The target is nucleoside-triphosphatase THEP1 from Sulfolobaceae. Its binding site spans loops, strands and helices, mixing charged side chains with nonpolar patches.

Target sequence: MQTRLRVYITGEPGVGKTTIFLKVIDKLKSQGYSISGFYCPEVREKGQRIGFKIKSLDNEVEDWLASIYAKSSIKIGKYYITINEDIINKIKEKISKSEIIGIDEIGPMELSVPKLKEIIDYVLNEKPIVVAVVHRKISFKDGKTFVVTYENRNRLDNEIFNYIISSIQ

Starting minibinder, 66 residues: DPDYGEVILERDYLTKKQAKKATKKIKKKLKKLGITDYKLEVEENKFELYGKPEAEYTIEVYKKNQ

Predicted structure:
């Protein structure tokens, strides 16, 4: 792996970025690539978003990132950040062993946690291949950005996957 | 509000203008569906992205309790 590649997935809130991201990660795994990283799914109760979890891409590590229930010193919107260092350290260890890193999302919640921001910045600066969902208001210039829309979300995962494969082979 | 509990719609928008337009569309859609007794709130969520202050907007629609 000699290639430095940055692939960014962005779009309006709620358009389906996480679905596209996970499909791309699954396609890369099915090709035999070693992939690590994390994603931050919403948790809802009776229709209300009550928080976010953080999960490693291999689903071996999972905990709360933020919720409305537990108070903490960092609040983003109505959500208190509750992630503990042990979970972050476990994710960091997995990332250190992989050449392809996936992150969903480089956004306000994730960037508000200092140790998680350190991992994100390390990944962006040092890892050879990065596939990341990026908040719509962030514009990274060192890679290719794909914008998810209602018109393309049924096919964009294949387009992104093909771009990645053609770039690293 | 004790009279409105269940969230039946929660959506995020990048700008205040988008949220204002969405409010009108949501109210029109709810009327077409026969939903007339609800509470609609718009929340501004401020944050920072790599030193740049930003905001997003969340619309929440609450259903009247039975």
């Amino acid at each position: 792996m000699q290639t430095r590649l940055r692939v960014y997935i962005t779009g309006e809130p709620g358009v389906g970025k996480t679905t596209i991201f996970l499909k791309v990660i699954d396609k890369l795994k099915s090709q035999g690539y070693s992939i690590s990283g994390f994603y931050c799914p919403e948790v809802r109760e009776k229709g209300q978003r009550i928080g976010f979890k953080i999960k490693s891409l291999d689903n071996e590590v999972e905990d709360w990132l933020a919720s409305i229930y537990a108070k903490s010193s960092i609040k983003i919107g109505k959500y208190y950040i509750t992630i503990n260092e042990d979970i972050i350290n476990k994710i960091k260890e997995k990332i250190s062993k992989s050449e392809i890193i996936g992150i969903d999302e480089i956004g306000p919640m994730e960037l508000s946690v200092p140790k998680l921001k350190e991992i994100i910045d390390y990944v962006l600066n040092e890892k050879p291949i990065v596939v990341a969902v990026v908040h719509r208001k962030i514009s990274f210039k060192d890679g290719k950005t794909f914008v998810v829309t209602y018109e393309n979300r049924n096919r964009l995962d294949n387009e992104i996957f093909n771009y990645i494969i053609s770039s690293i082979q | 509000d004790p009279d409105y509990g269940e969230v039946i719609l929660e959506r995020d928008y990048l700008t205040k203008k988008q949220a204002k337009k969405a409010t009108k569309k949501i109210k029109k859609k709810l009327k077409k569906l026969g939903i007339t007794d609800y509470k609609l709130e718009v929340e501004e969520n401020k944050f920072e992205l790599y030193g740049k202050p930003e905001a997003e907007y969340t619309i929440e629609v609450y259903k009247k309790n039975q």

The binder approaches mainly through three strands and nearby loops. Its acidic residues meet target Arg44, Arg49, Lys78 and Lys137, while its leucines and aromatic rings cover residues including target Pro13, Pro108 and Ile138. Each variant is made from, and compared with, the best design so far, called the reference. All structures and outcomes here are computed predictions, and none is a laboratory measurement.

## Variant 1

Mutating binder Glu10 to Asp in strand 1 and Glu60 to Tyr in strand 3 is predicted to be advantageous. The shorter Asp10 keeps the salt bridge to target Arg44 and the hydrogen bond to the backbone of target Arg49. Both positions give up salt bridges to target Lys78, which now lies against Tyr60 and pairs with binder Glu43. Either mutation could supply the gain, and both enter the new reference.

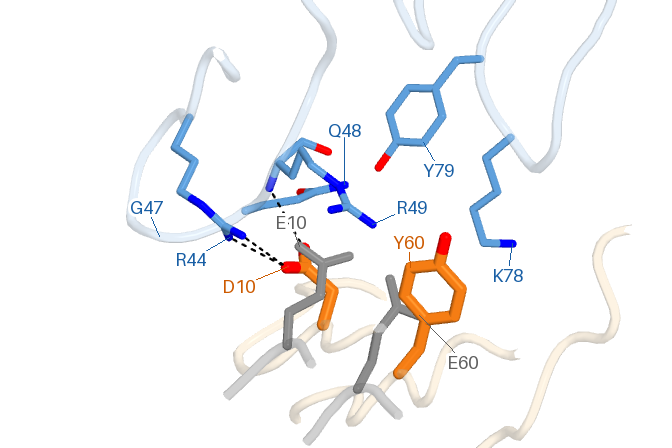
Glu10 to Asp and Glu60 to Tyr near target Arg44, Arg49 and Lys78, with old side chains gray, new ones orange and target residues blue. In every panel, a dashed line is a polar contact in that particular model; a bond that most other predictions lack is treated as absent in the text.

## Variant 2

Binder Glu43 to Met in strand 2, with Tyr50 to His in a loop, gives a much poorer predicted binder. No reliable bound arrangement emerges. Methionine cannot form the salt bridge to target Lys78, and histidine may be too small and polar to replace a tyrosine that contacts target Leu111, Lys117, Ile138 and Phe140 and hydrogen-bonds to Asp121.

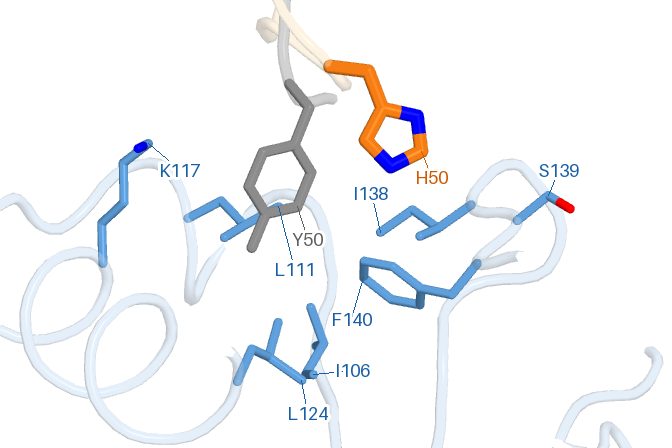
Tyr50 to His among target Leu111, Lys117, Ile138 and Phe140.

## Variant 3

Changing binder Val7 to Ile in strand 1 and Pro53 to Tyr in strand 3 is predicted to be tolerated, with essentially no change. Isoleucine rests against target Gln48 as valine does, and position 53 makes no lasting target contact in either form. The hydrogen bond from binder Arg11 to target Tyr150 disappears, suggesting that it matters little. Neither mutation is kept.

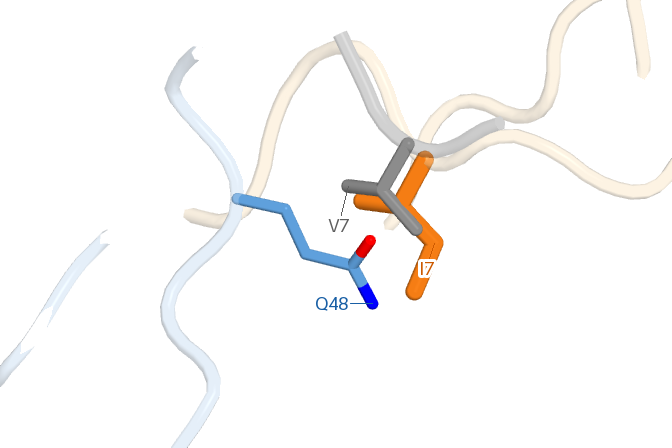
Val7 to Ile beside target Gln48.

## Variant 4

Binder Leu14 to Tyr in a loop and Asn45 to Phe in strand 2 are together predicted to be strongly damaging. Tyr14 keeps the backbone hydrogen bond to target Lys137 but trades packing on that residue for His135. Phe45 reaches target Ile76, Gly77 and Pro108, where asparagine only grazes Gly77. Despite the added contact, one or both rings may fit poorly.

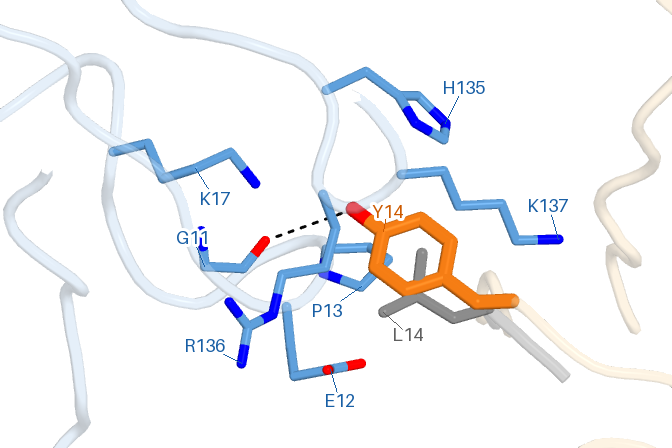
Leu14 to Tyr near target Glu12, Pro13, His135, Arg136 and Lys137.

## Variant 5

With binder Asn45 to Met and, in strand 3, Glu54 to Asp, the design is a poorer predicted binder. Met45 spreads over target Ile76, Gly77 and Tyr79, and Asp54 retains the salt bridge to target Lys137. The cost may arise elsewhere: binder Asp10 loses its hydrogen bond to target Arg49, and binder Asp12 comes near the like charge of target Glu42.

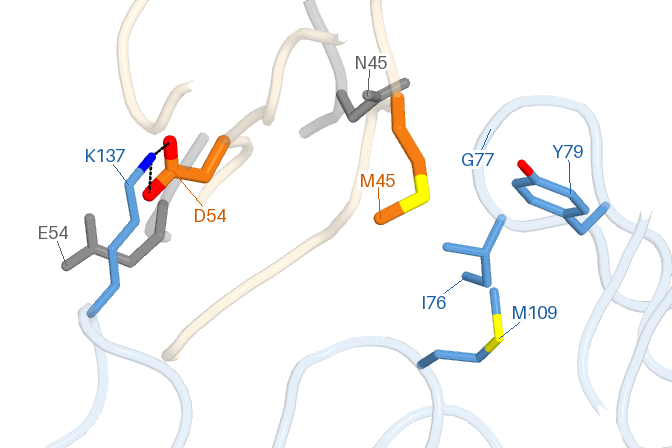
Asn45 to Met and Glu54 to Asp with target Ile76, Gly77, Tyr79 and Lys137.

## Variant 6

Returning binder Asp10 to Glu while mutating Leu14 to Ala is predicted to be severely damaging. Glu10 adds a salt bridge to target Arg49. Ala14 still touches target Pro13 and Arg136 but leaves Glu12 and Lys137, and its backbone hydrogen bond moves to Arg136. The loss of leucine's nonpolar bulk plausibly outweighs the new charge pair.

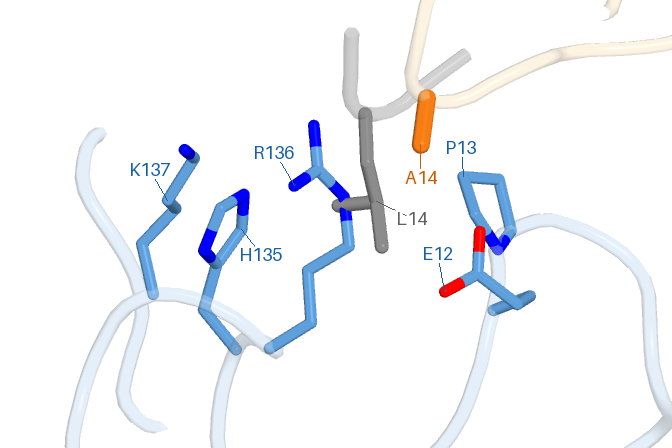
Leu14 to Ala beside target Glu12, Pro13, Arg136 and Lys137.

## Variant 7

Binder Asp12 to Glu in strand 1, combined with Asn45 to Tyr, yields a far poorer predicted binder. The longer acid still meets target Pro13 and Arg49, and Tyr45 settles against target Gly77. These local contacts do not explain the drop, although hydrogen bonds lost elsewhere, including that from binder Asp10 to target Arg49, may contribute.

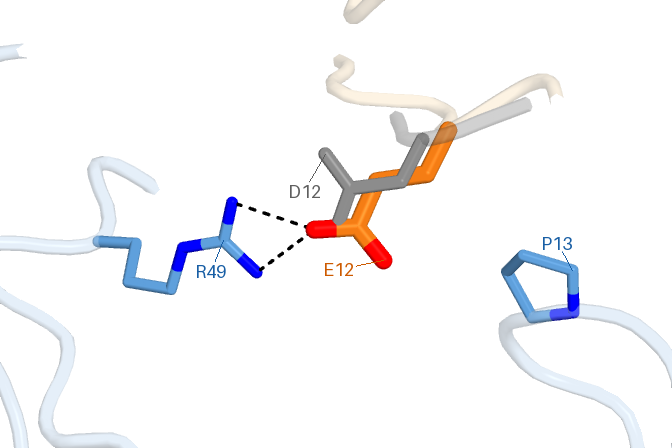
Binder Asp12 to Glu next to target Pro13 and Arg49.

## Variant 8

Mutating binder Leu49 to Val in strand 2 and Tyr60 to Thr is predicted to be highly damaging. Leucine spans target Pro108, His135, Lys137 and Ile138, whereas the shorter valine reaches only Ile138. Thr60 scarcely meets target Lys78, against which the tyrosine lies. Thinner packing in both places is a likely cause.

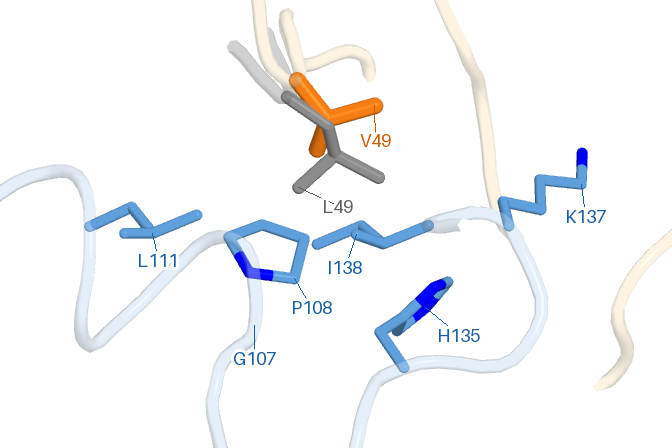
Leu49 to Val among target Pro108, His135, Lys137 and Ile138.

## Variant 9

The binder mutations Glu54 to Tyr and Tyr60 to Asp make a poorer predicted binder. Tyr54 gives up the salt bridge to target Lys137 while adding contact with Pro108 and a hydrogen bond to His135. Asp60 replaces packing on target Lys78 with a salt bridge. The binder also shifts on the target, so the cost is hard to assign to either exchange.

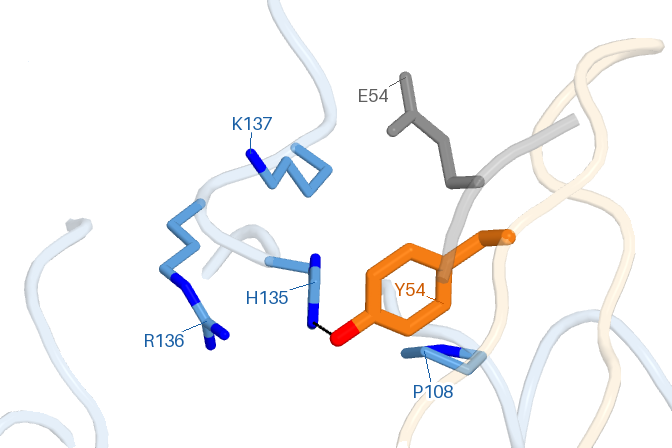
Glu54 to Tyr near target Pro108, His135 and Lys137.

## Variant 10

Binder Arg11 to Glu in strand 1, paired with Leu14 to Pro, is predicted to be very damaging. Glu11 loses the hydrogen bond to target Tyr150, which seems dispensable in variant 3. Proline is the likelier cause: it retains only target Arg136 from leucine's contacts, restricts the loop's shape and cannot donate a backbone hydrogen bond. Binder Ala55 also loses its hold on target Lys137.

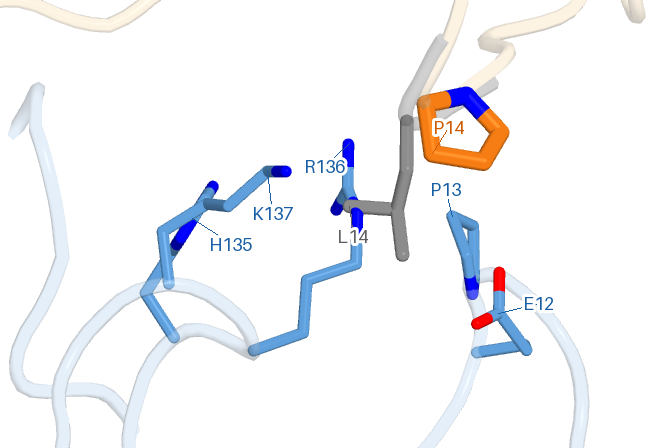
Leu14 to Pro with target Glu12, Pro13, Arg136 and Lys137.

## Variant 11

Changing binder Phe47 to Val in strand 2 and Tyr60 to Gln produces a poorer predicted binder. The phenylalanine ring bridges target Pro108 and His135, but valine touches only Pro108. Gln60 merely brushes target Gln48 and Lys78. Reduced aromatic packing may explain the result, along with the lost salt bridge between binder Asp10 and target Arg44.

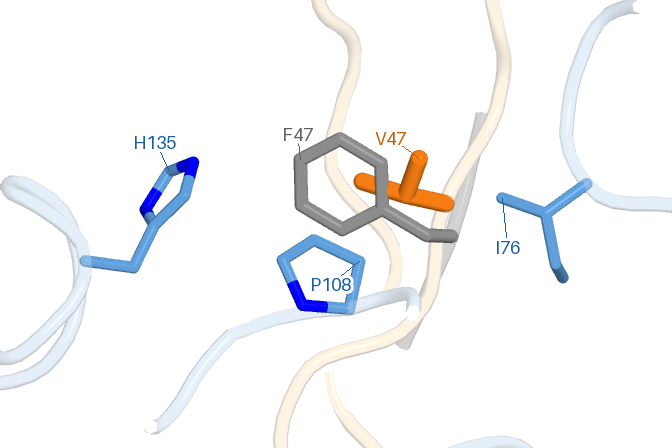
Phe47 to Val beside target Ile76, Pro108 and His135.

## Variant 12

Binder Gln18 to Asn in the helix and Glu43 to Tyr together give a better predicted binder. Asn18 loses the hydrogen bond to target Glu12. Tyr43 lies over target Gly77 and Lys78 and hydrogen-bonds to the Gly77 backbone, while binder Glu41 takes over the salt bridge to Lys78. Glycine leaves its backbone accessible, which may suit a flat ring with a polar tip, though neither mutation is tested alone.

The gain comes even though binder Leu14 loses its contact with target Pro13 and its backbone hydrogen bond to Lys137. This variant becomes the reference.

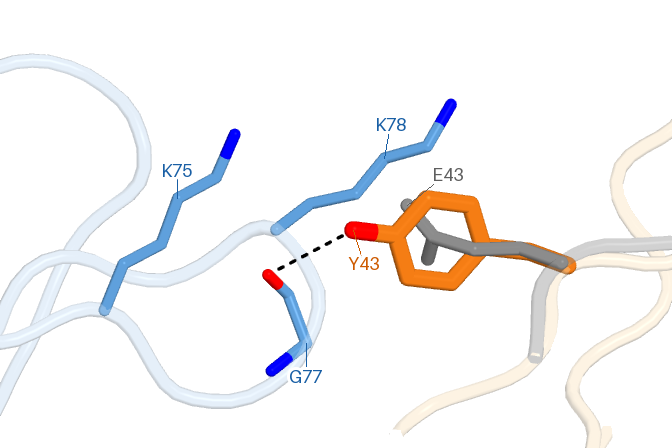
Glu43 to Tyr near target Lys75, Gly77 and Lys78.

## Variant 13

Mutating binder Tyr50 to Trp and Tyr60 to Phe is predicted to be damaging. Both new rings preserve the old contacts, including the hydrogen bond from position 50 to target Asp121. However, binder Leu49 and Glu56 lose packing against target His135, so the larger tryptophan may disturb its neighbors.

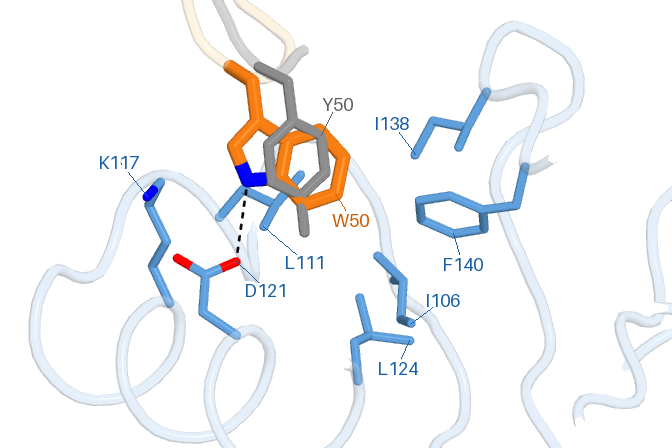
Tyr50 to Trp among target Leu111, Asp121, Ile138 and Phe140.

## Variant 14

With binder Val7 to Lys and Asn45 to Tyr, the variant is a much poorer predicted binder. The two positions still contact target Gln48 and Gly77, respectively. Lys7, however, brings a positive charge close to target Lys78, whose salt bridge to binder Glu41 disappears. Repulsion is plausible, but Tyr45 also appears in variant 7 and may share responsibility.

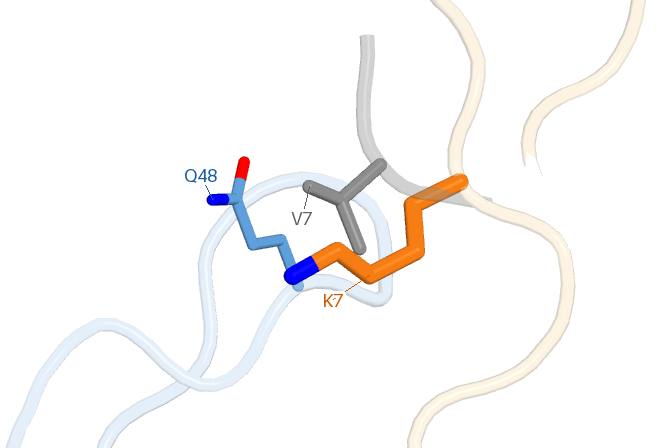
Val7 to Lys beside target Gln48.

## Variant 15

Binder Val7 to Gln, with Tyr62 to Gln in strand 3, is predicted to be strongly damaging. Gln7 maintains contact with target Gln48. In the reference, Tyr62 hydrogen-bonds to target Lys78, whereas Gln62 finds no stable partner on the target. Losing that bond may matter, as may replacing two residues that favor strand structure.

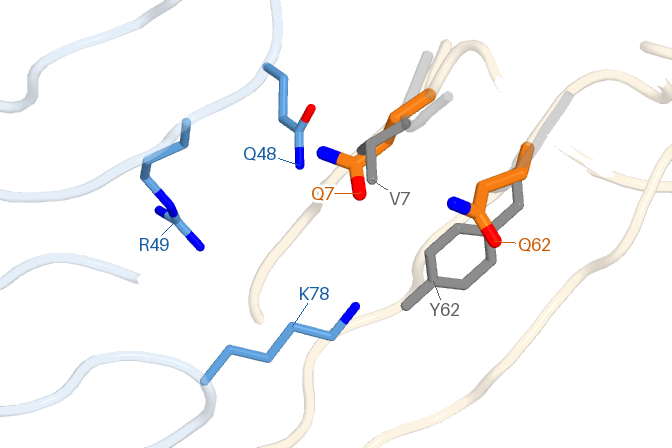
Val7 to Gln and Tyr62 to Gln with target Gln48, Arg49 and Lys78.

## Variant 16

Changing binder Asp10 to Gln and, in strand 3, Glu56 to Thr gives a far poorer predicted binder. The design can no longer be placed on the target with confidence. Neutral glutamine cannot reproduce the salt bridge to target Arg44, and threonine may be too short to hydrogen-bond to target His135 as Glu56 does.

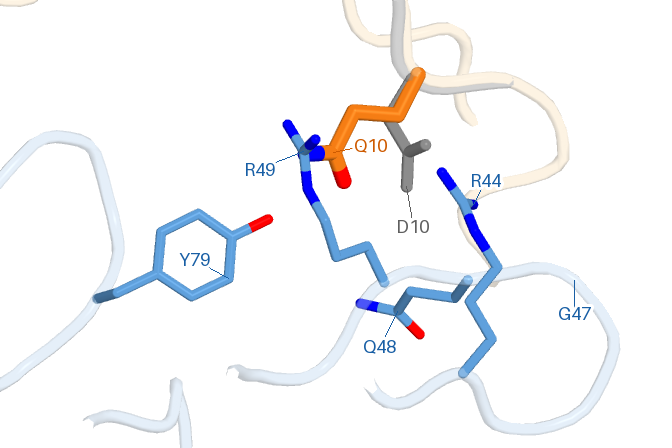
Asp10 to Gln, overlaid on the reference pose, near target Arg44, Gln48 and Arg49.

## Variant 17

Binder Glu41 to Arg in strand 2 and Tyr60 to Asp are jointly predicted to be damaging. Reversing the charge at position 41 removes its salt bridge to target Lys78, which pairs with binder Asp60 and Asp10 instead. Asp10 abandons target Arg44, and binder Tyr43 loses its packing on target Gly77 and Lys78. The new charge pairs apparently fail to compensate.

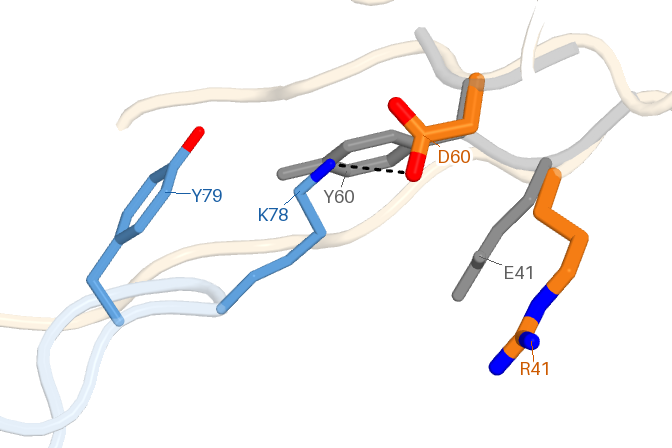
Tyr60 to Asp and Glu41 to Arg beside target Lys78 and Tyr79.

## Variant 18

The combination of binder Tyr43 to Arg and Glu56 to Ala is predicted to be severely damaging. No dependable complex is obtained, so any explanation rests on the reference. Arginine would put a positive charge beside target Lys78, and alanine lacks the carboxylate that hydrogen-bonds to target His135.

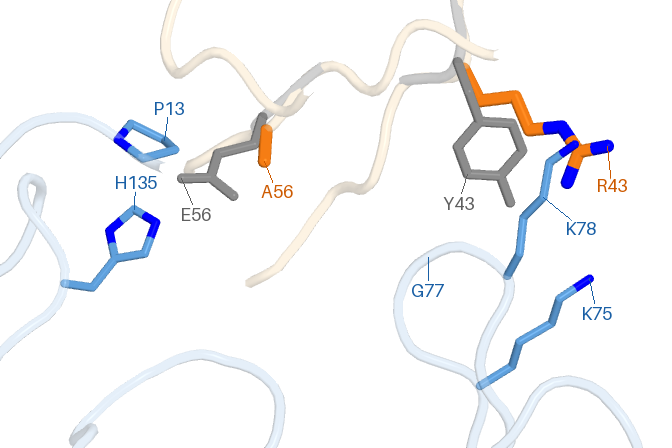
Glu56 to Ala and Tyr43 to Arg, overlaid on the reference pose, with target Gly77, Lys78 and His135.

## Variant 19

Mutating binder Tyr13 to Lys in strand 1 and Tyr43 to Leu makes a much poorer predicted binder. Its position on the target is again uncertain. Leucine has no hydroxyl to offer the backbone of target Gly77. Tyr13 only skims target Pro13, but its replacement could affect the binder's own fold or charge.

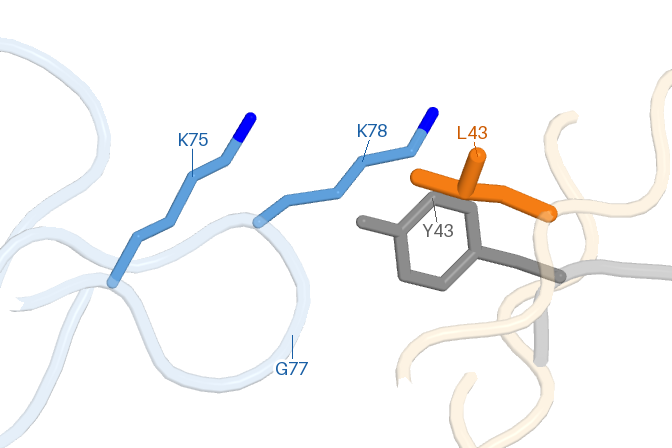
Tyr43 to Leu, overlaid on the reference pose, near target Lys75, Gly77 and Lys78.

## What the target wants from a binder

The best predicted binder is variant 12, which differs from the start by Glu10 to Asp, Gln18 to Asn, Glu43 to Tyr and Glu60 to Tyr.

Final sequence: DPDYGEVILDRDYLTKKNAKKATKKIKKKLKKLGITDYKLEVYENKFELYGKPEAEYTIYVYKKNQ

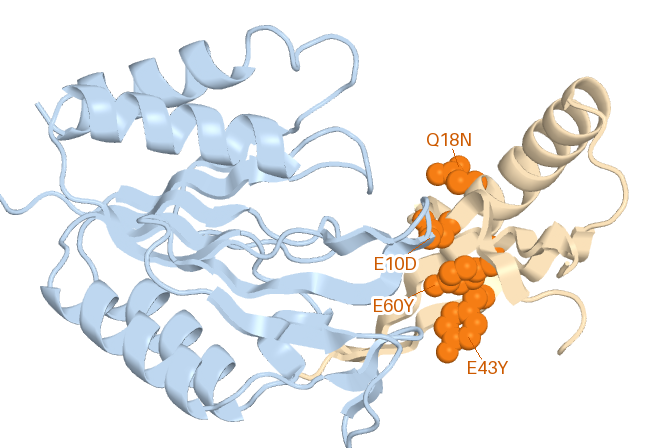
The final complex, with the target pale blue, the binder pale orange and side chains that differ from the start as orange spheres.

The predictions favor acids facing the target's basic residues: binder Asp10 with target Arg44, Asp12 with Arg49, Glu41 with Lys78 and Glu54 with Lys137. Around target Gly77 and Lys78, they also favor tyrosines at binder positions 43, 60 and 62, which between them supply packing and hydrogen bonds. Designs with an acid at position 60 fare less well, even though it forms a salt bridge.

The nonpolar contacts appear to need closely matched shapes. The favored arrangement has binder Leu14 against target Glu12, Arg136 and Lys137, and binder Phe47 and Leu49 over target Pro108 and His135. Beside these, binder Glu56 hydrogen-bonds to target His135, while binder Tyr50 covers target Leu111, Ile138 and Phe140 and bonds to Asp121.

The predictions argue against replacing binder Leu14 or Tyr50, shortening positions 47, 49 or 56, enlarging Asn45, or placing positive charge near target Lys78. Because every variant carries two mutations, these preferences remain inferences, best supported where several substitutions agree, as at binder positions 14, 45 and 60.